# Notebook: nanobody mutants against a lipoprotein cytochrome c

The target is a lipoprotein cytochrome c with one heme-binding site, from Desulfuromonadia.

Target sequence: MRGLAPVAACMALALAAGCSGGSGAGGGELFATHCAGCHPQGGNTVHPEKTLARARREANGIRTVRDVAAYIRNPGPGMPAFGEAMIPPADALKIGEYVVASFP

Starting nanobody, the binder: QVQLQESGGGLVQAGSSLRLACAATGSSNRILHMGWYRQAPGKQRGMVAIIFVTGMTNYADSVKGRFTISRDNAKNTVYLQMNSLKPEDTATYYCHAILIIRAGGAVTTPQYWGQGTQVTVSS

Predicted starting complex, target first:
């Protein structure tokens, strides 16, 4: 039961080699780093009425995890576009999962 | 916990410059983002400028090209250089900080506010 240094490190390296998109950070940390400056607590500092609350984001056509991930690539005025170099596709999906789960 | 102390406000004529400073104390090593908001009488508090932990900045359209946010991490201080001031810039300016807190598997980003400093721009 002393699963010290299991060869999980080798498995993690293999996964990283096969999936070059993700950072390994969780959706909460990714949201904190990239989004929370303008979306503190799910609000919106630029357009206060366009919050991340479910009713508000769905009114703008943003319902699903994939909708969130797509929106950050080509957002409306006042929000910077996040290219794949800054937020890889796997991380964008993690952000989407966080948004949908945290602001129902 | 973080405490934010603004300084540098005052009364100036239109066209003048001011530099605001906000010093953070306490758990300041957890600060991700810092920024400036402002509130004029009868208006809602609005974002002026934000500087992210990544170094990215964002500005309200009304201040772009005139205001510059910067950050001195060694002093845990954020600055707002305000040039070409207009009467419409008259407001109480509030320092704002967002921290990251990790507890178990959860991440939260609480907000902290300074008490505000008055900027008054006369025509």
């Amino acid at each position: 039961m002393r699963g010290l240094a299991p060869v999980a490190a080798c498995m993690a390296l293999a996964l990283a080699a096969g999936c070059s998109g993700g950072s390994g950070a969780g959706g909460g940390e990714l949201f904190a780093t990239h989004c929370a400056g303008c979306h503190p607590q799910g609000g919106n500092t630029v357009h206060p009425e366009k919050t991340l609350a479910r009713a508000r984001r769905e009114a703008n056509g943003i319902r699903t995890v994939r909708d969130v991930a797509a929106y950050i690539r080509n957002p409306g005025p006042g929000m910077p576009a996040f290219g794949e170099a800054m937020i890889p596709p796997a991380d964008a999906l993690k952000i989407g999962e966080y948004v949908v789960a945290s602001f129902p | 916990q973080v405490q934010l102390q603004e300084s540098g406000g005052g009364l100036v004529q239109a066209g003048s410059s001011l530099r605001l400073a906000c010093a953070a104390t306490g758990s300041s090593n957890r600060i991700l983002h810092m920024g400036w908001y402002r509130q004029a009488p009868g208006k809602q508090r609005g974002m002026v400028a934000i500087i992210f932990v990544t170094g990215m900045t964002n500005y309200a359209d009304s201040v772009k090209g005139r205001f510059t946010i910067s950050r001195d991490n060694a002093k845990n201080t954020v600055y707002l250089q305000m040039n070409s001031l207009k009467p419409e810039d008259t407001a109480t300016y509030y320092c704002h900080a967002i921290l990251i807190i990790r507890a178990g598997g959860a991440v939260t980003t609480p907000q902290y506010w300074g008490q505000g400093t008055q900027v008054t721009v006369s025509s």

Both chains are numbered sequentially from their first residue. The structures and binding effects below are all computed; they may be plausible, but nothing here has been measured.

## V107→S

Mutant V107→S -> large predicted loss of affinity. The best design so far remains the starting nanobody. V107 sits in CDR3, where its side chain rests against target G28. With S107 the model finds no placement it can trust, so the new contacts can't be read. A likely reason is that serine is smaller and more polar, and gives up the greasy surface valine offers.

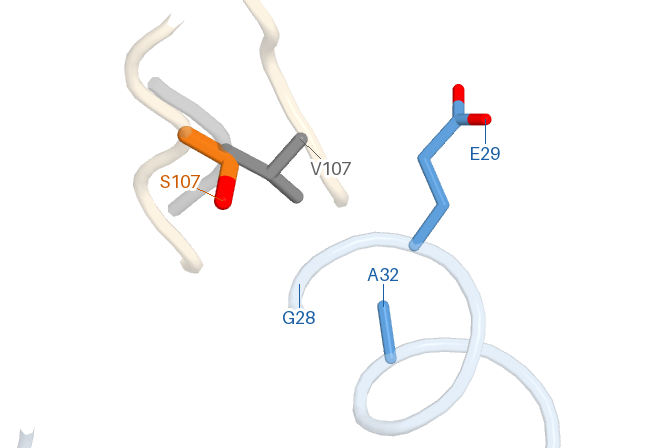
V107→S in close-up, laid onto the earlier design's pose, with the old side chain in gray, the new one in orange and target residues G28, E29 and A32 in blue. The close-ups each come from a single predicted structure, whose polar contacts are dashed; some don't hold up in repeat predictions, and the text doesn't count them.

## I50→G

Scoring I50→G suggests much poorer binding to the target, and the starting nanobody is kept. I50, in CDR2, packs against target G37 and C38. Glycine has no side chain to fill that space, which probably accounts for the predicted drop. The modelled complex is too uncertain to show what G50 touches instead.

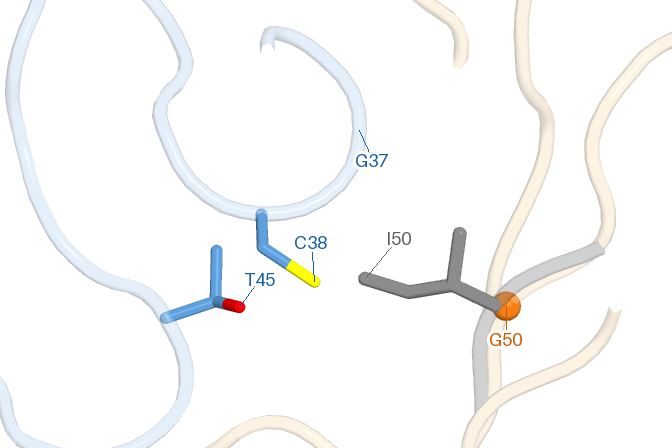
I50→G, laid onto the earlier design's pose, near target residues G37, C38 and T45.

## F52→Y

For the F52→Y mutant, the predicted binding affinity declines sharply, so F52 stays. This CDR2 phenylalanine lies against target H34, G37 and C38. Tyrosine keeps the aromatic ring but adds a hydroxyl, and the likely problem is placing that polar group in a contact that was purely nonpolar on the binder's side. The model gives no dependable position for Y52.

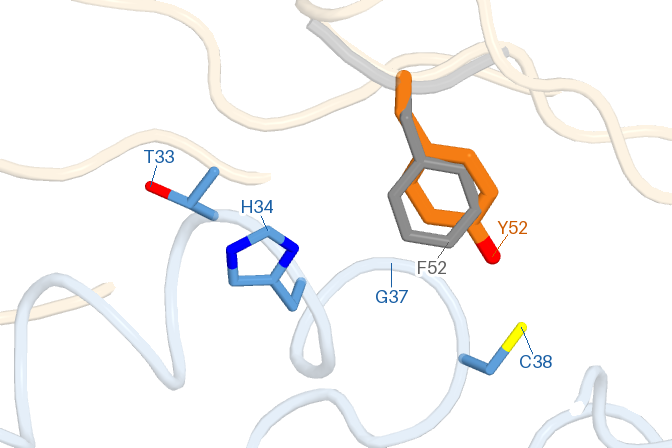
F52→Y, laid onto the earlier design's pose, with target residues T33, H34, G37 and C38.

## L32→Q

Engineered into the best design so far, the L32→Q swap is predicted to loosen binding to the target by a wide margin. The starting nanobody still leads. L32 is a CDR1 residue packed on target A32, a small nonpolar partner. Glutamine is similar in length but polar, so it probably makes a poorer match for alanine. Its own contacts are left unresolved.

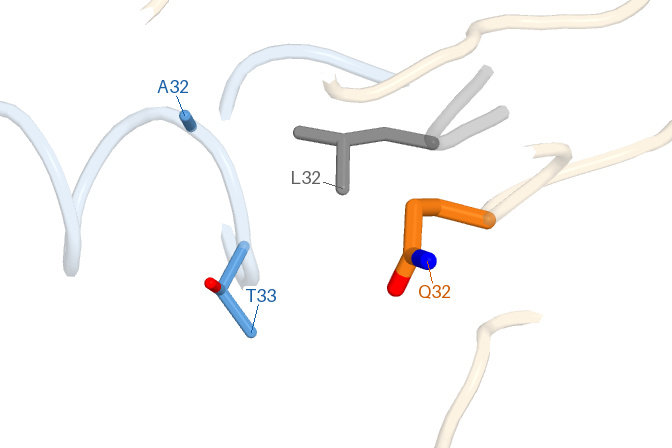
L32→Q in close-up, with target residues A32 and T33.

## R102→H

Mutant R102→H -> predicted affinity parity. With no gain to carry forward, R102 is retained. In CDR3, R102 forms a salt bridge with target E29. H102 only grazes that glutamate, and the salt bridge is gone. Meanwhile the neighboring binder residue I100 picks up packing on E29, which may offset part of the loss. In this setting, the salt bridge looks less decisive than its charge pairing would suggest.

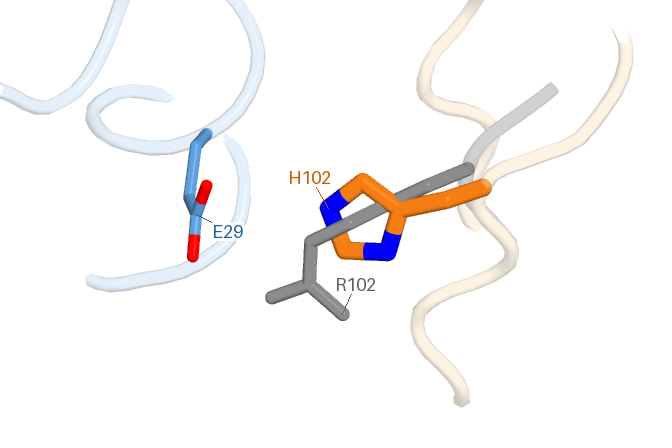
R102→H in close-up, with target residue E29.

## I50→N

Scoring I50→N suggests much poorer binding to the target, and I50 remains in the best design so far. The isoleucine's contacts are again target G37 and C38. Asparagine, unlike glycine, does have a side chain, but a polar one. Together the two mutants suggest that this spot needs nonpolar bulk, not just something to occupy it. No reliable arrangement emerges for N50.

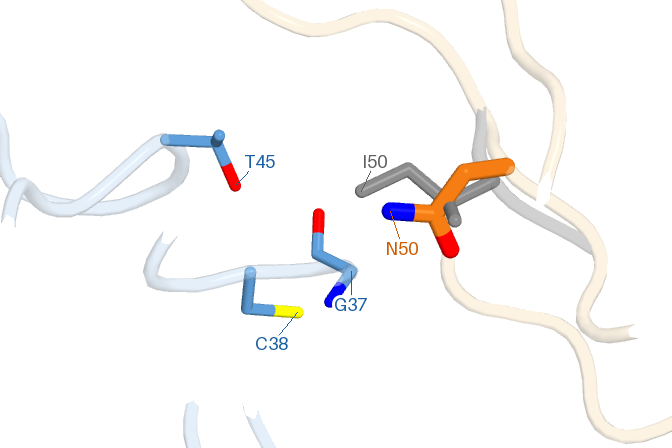
I50→N, laid onto the earlier design's pose, with target residues G37, C38 and T45.

## V53→Y, N58→A, T109→S

For the triple mutant V53→Y, N58→A, T109→S, the predicted binding affinity declines sharply. None of the three swaps is kept. In CDR2, V53 lightly touches target T33, and N58 has only slight contact with C38, V46 and G78. T109, in CDR3, does more: it packs on target A32 and A36, and its backbone hydrogen-bonds to Q41. Serine lacks threonine's methyl group, so it may pack less well, but the three swaps arrive together and the loss can't be assigned to any one. The predicted complex is too unsure to help.

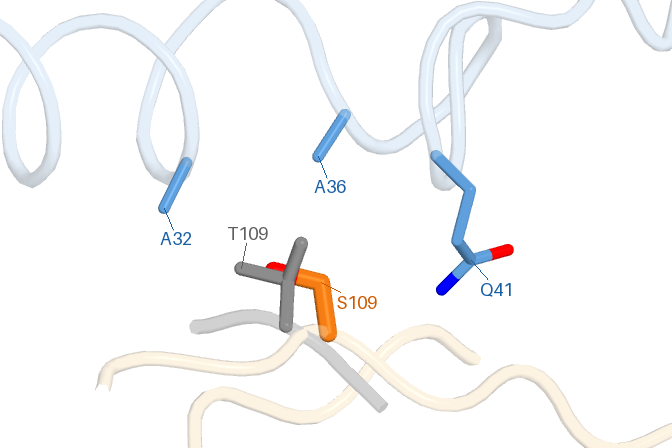
T109→S in close-up, with target residues A32, A36 and Q41.

## L32→P, R102→N, P110→R

Engineered into the best design so far, the L32→P, R102→N, P110→R combination is predicted to loosen binding to the target severely. The starting nanobody is unchanged. L32 packs on target A32, R102 pairs with E29, and P110 in CDR3 makes only marginal contact with Q41. R102→N removes a positive charge facing a glutamate, a plausible cost, though histidine at 102 was predicted to be tolerated. Nothing here separates the three effects, and the new side chains have no trustworthy placement.

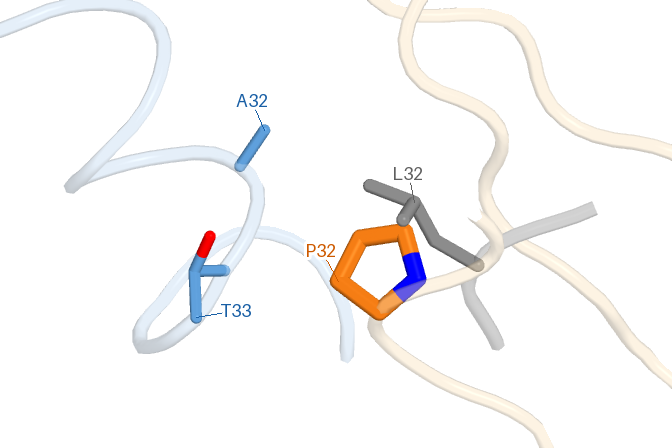
L32→P in close-up, with target residues A32 and T33.

## R30→I, L32→T, Q111→E

Mutant R30→I, L32→T, Q111→E -> large predicted loss of affinity. All three original residues stay. R30, in CDR1, has no steady contact with the target; L32 packs on target A32; and Q111, in CDR3, packs on P40. Threonine is shorter and more polar than leucine, so L32→T may contribute, in line with the L32→Q result. That remains a guess, because the swaps come as a set and the model doesn't settle on an interface.

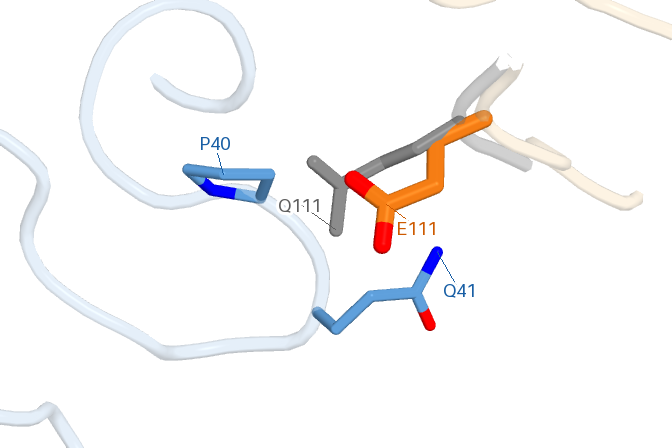
Q111→E, laid onto the earlier design's pose, with target residues P40 and Q41.

## F52→Y, I98→V, R102→Y

Scoring F52→Y, I98→V, R102→Y suggests much poorer binding to the target, so the starting nanobody carries on. F52 packs on target H34, G37 and C38; I98, in CDR3, packs on G37 and P40; R102 holds its salt bridge to E29. F52→Y alone was already predicted to be very costly, so it may account for much of this result. The effects of the other two swaps stay hidden behind it, and no firm contacts are available.

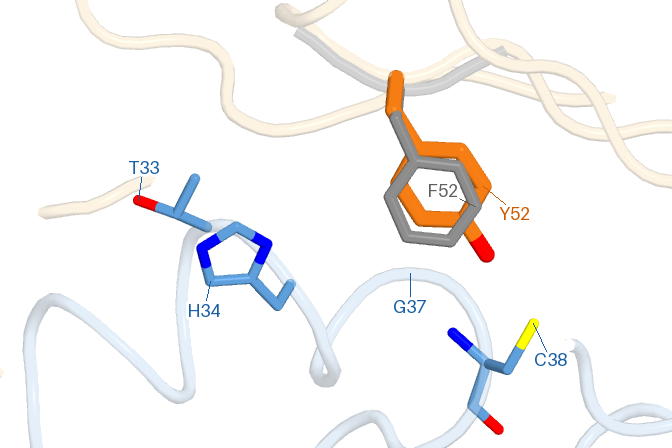
F52→Y, laid onto the earlier design's pose, with target residues T33, H34, G37 and C38.

## N58→Y

For the N58→Y mutant, the predicted binding affinity improves, and Y58 enters the best design so far. N58 had only brushed target C38, V46 and G78. Y58 packs on target G78 and P80, and its side chain hydrogen-bonds to the backbone of G78. Elsewhere, binder Y37 gains a hydrogen bond to T45, while M47, I50 and F52 each give up a packing contact. The likely advantage is a large aromatic ring that can also hydrogen-bond, in place of a short polar side chain.

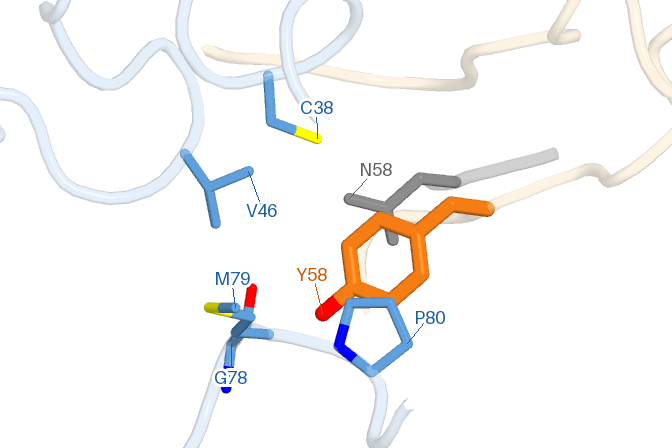
N58→Y in close-up, with target residues C38, V46, G78, M79 and P80.

## N29→F, I98→V, Q111→E

Engineered into the best design so far, the N29→F, I98→V, Q111→E combination is predicted to tighten binding to the target. All three swaps are carried forward. Position 29, in CDR1, has no steady target contact before or after. V98 keeps the packing on target P40 and adds A36. E111 also keeps its packing on P40 but loses Q111's hydrogen bond to Q41. The contacts offer no clear source for the gain, and the credit can't be divided. Both I98→V and Q111→E appeared earlier in losing sets, so those losses need not have been their doing.

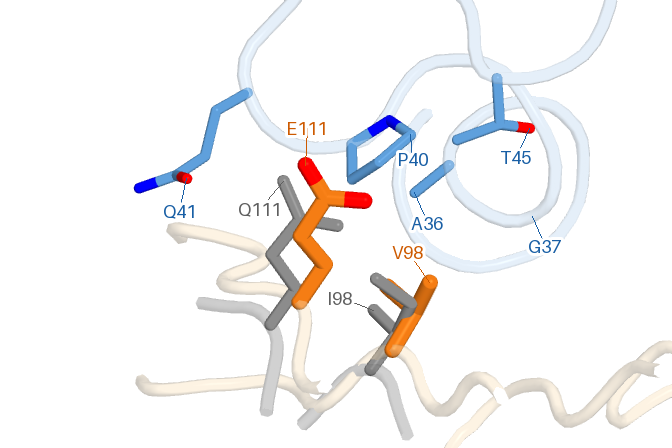
I98→V and Q111→E in close-up, with target residues A36, G37, P40, Q41 and T45.

## I31→D

Mutant I31→D -> predicted affinity gain. D31 joins the best design so far. This CDR1 residue has no steady contact with the target in either form. Around it, V98 gains packing on target G37, while L32 loses A32, H33 loses A36 and V107 loses E29. On balance, contacts are lost, so they don't explain the improvement.

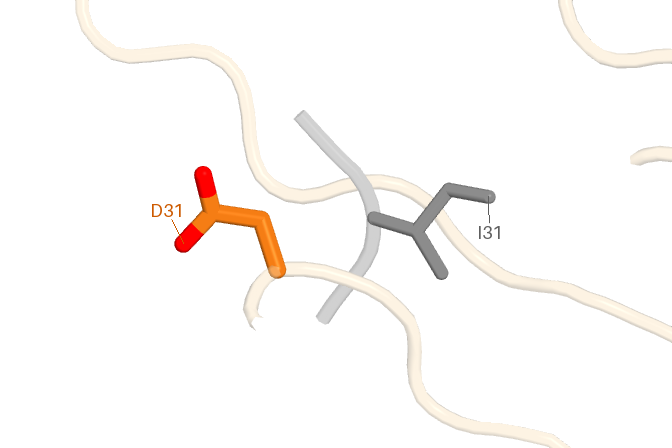
I31→D in close-up, with no target residue close enough to be drawn.

## F52→Q

Scoring F52→Q suggests poorer binding to the target, and F52 is kept. In the current best, F52 packs on target G37. Q52 trades that for a side-chain hydrogen bond to the backbone of H34. Nearby, V53 loses its packing on T33, and M56 loses P80 and F82. The new hydrogen bond probably doesn't repay the lost nonpolar contact.

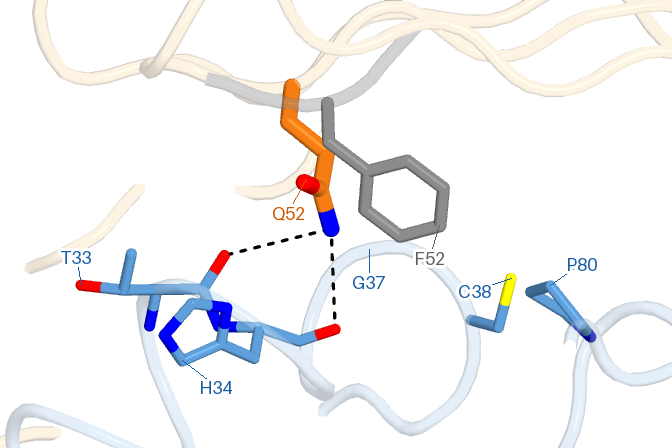
F52→Q in close-up, with target residues T33, H34, G37, C38 and P80.

## M56→W, Y58→T, I100→V

For the triple mutant M56→W, Y58→T, I100→V, the predicted binding affinity declines. The best design so far stands. W56 packs on the same target residues as M56 did: P80, F82 and M86. V100 likewise keeps I100's contact with A32. The visible change is at 58, where tyrosine's packing on G78, M79 and P80 and its hydrogen bonds to the backbone of G78 and M79 shrink to a faint touch on P80. Threonine is too small to replace that ring, which makes Y58→T the likeliest culprit, though the set doesn't isolate it.

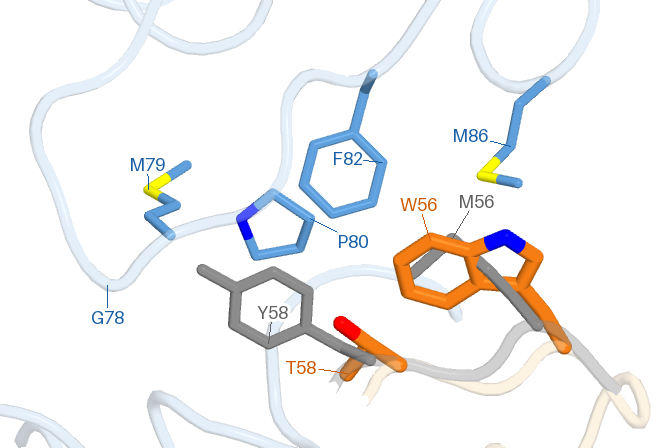
M56→W and Y58→T in close-up, with target residues G78, M79, P80, F82 and M86.

## I100→H

Engineered into the best design so far, the I100→H swap is predicted to loosen binding to the target drastically. I100 therefore stays. Both the CDR3 isoleucine and its replacement pack on target A32, so the contact list doesn't explain so large a drop. Histidine's polarity beside a small nonpolar residue is one possible reason.

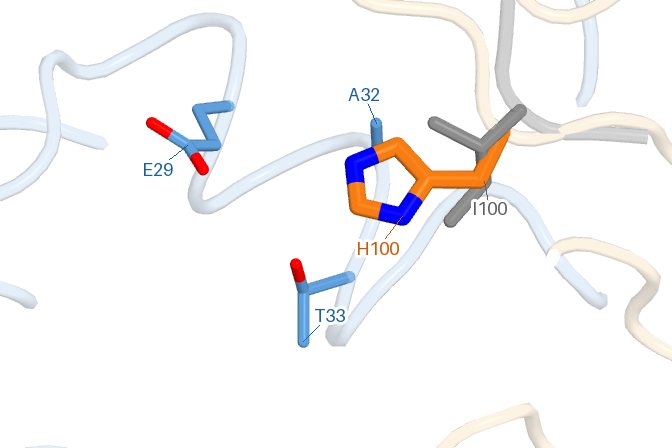
I100→H in close-up, with target residues E29, A32 and T33.

## I100→F, T109→I, E111→F

Mutant I100→F, T109→I, E111→F -> large predicted loss of affinity. All three CDR3 residues remain as they were. I100 packs on target A32; T109 packs on A32 and A36, with a side-chain hydrogen bond to the backbone of Q41; E111 packs on P40. Isoleucine can't make T109's side-chain hydrogen bond, which may hurt, but the bulkier phenylalanines change at the same time. The model offers no reliable view of the result.

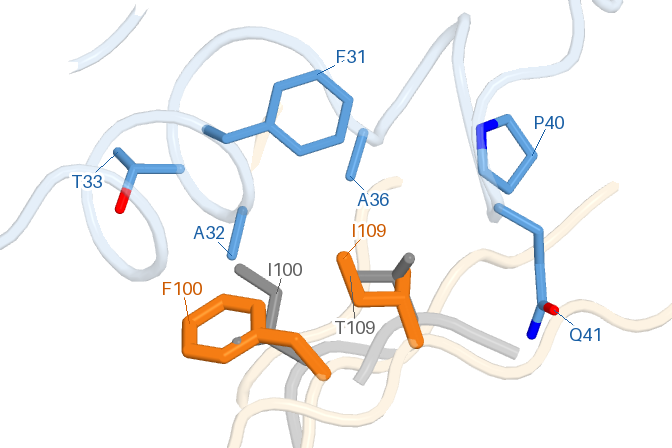
T109→I and I100→F in close-up, with target residues F31, A32, T33, A36, P40 and Q41.

## The best design overall

The overall best is the mutant carrying N58→Y, N29→F, I98→V, Q111→E and I31→D. Its predicted binding is far better than the starting nanobody's.

Final nanobody: QVQLQESGGGLVQAGSSLRLACAATGSSFRDLHMGWYRQAPGKQRGMVAIIFVTGMTYYADSVKGRFTISRDNAKNTVYLQMNSLKPEDTATYYCHAVLIIRAGGAVTTPEYWGQGTQVTVSS

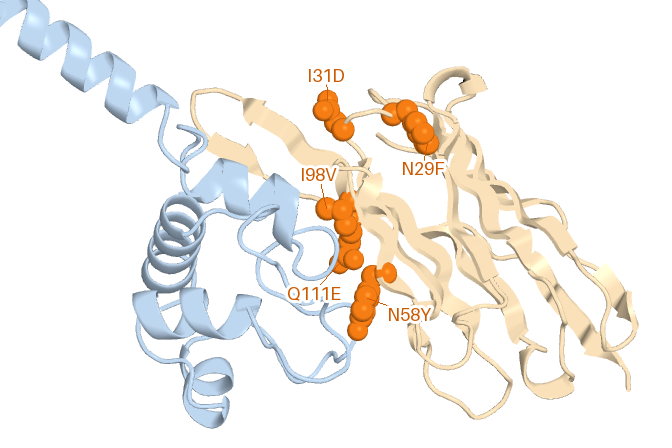
The whole final complex, with the target in pale blue, the binder in pale orange and the side chains that differ from the start as orange spheres.

## What this target wants from a binder

The predictions favor a nonpolar CDR2 surface against target H34, G37 and C38. Keep phenylalanine at 52: both tyrosine and glutamine are predicted to weaken binding. At 50, keep isoleucine over glycine or asparagine, although its packing is no longer listed in the final interface.

At 58, the predictions favor a large aromatic side chain that can hydrogen-bond. Tyrosine reaches target G78, M79 and P80, beside M56's packing on P80, F82 and M86.

In CDR3, I100 and V107 are best left nonpolar, given the predicted losses with histidine and serine. T109 joins packing to a hydrogen bond with Q41; both sets that change it lose, but neither isolates it. R102 pairs with E29, yet histidine is predicted to do about as well, so that salt bridge looks helpful rather than essential.

In CDR1, avoid glutamine at 32. Proline and threonine also appear there in losing sets, though L32's own packing fades in the final model. V98 and E111 suit the final design as part of a winning set, and D31 helps without touching the target, for reasons the contacts don't reveal.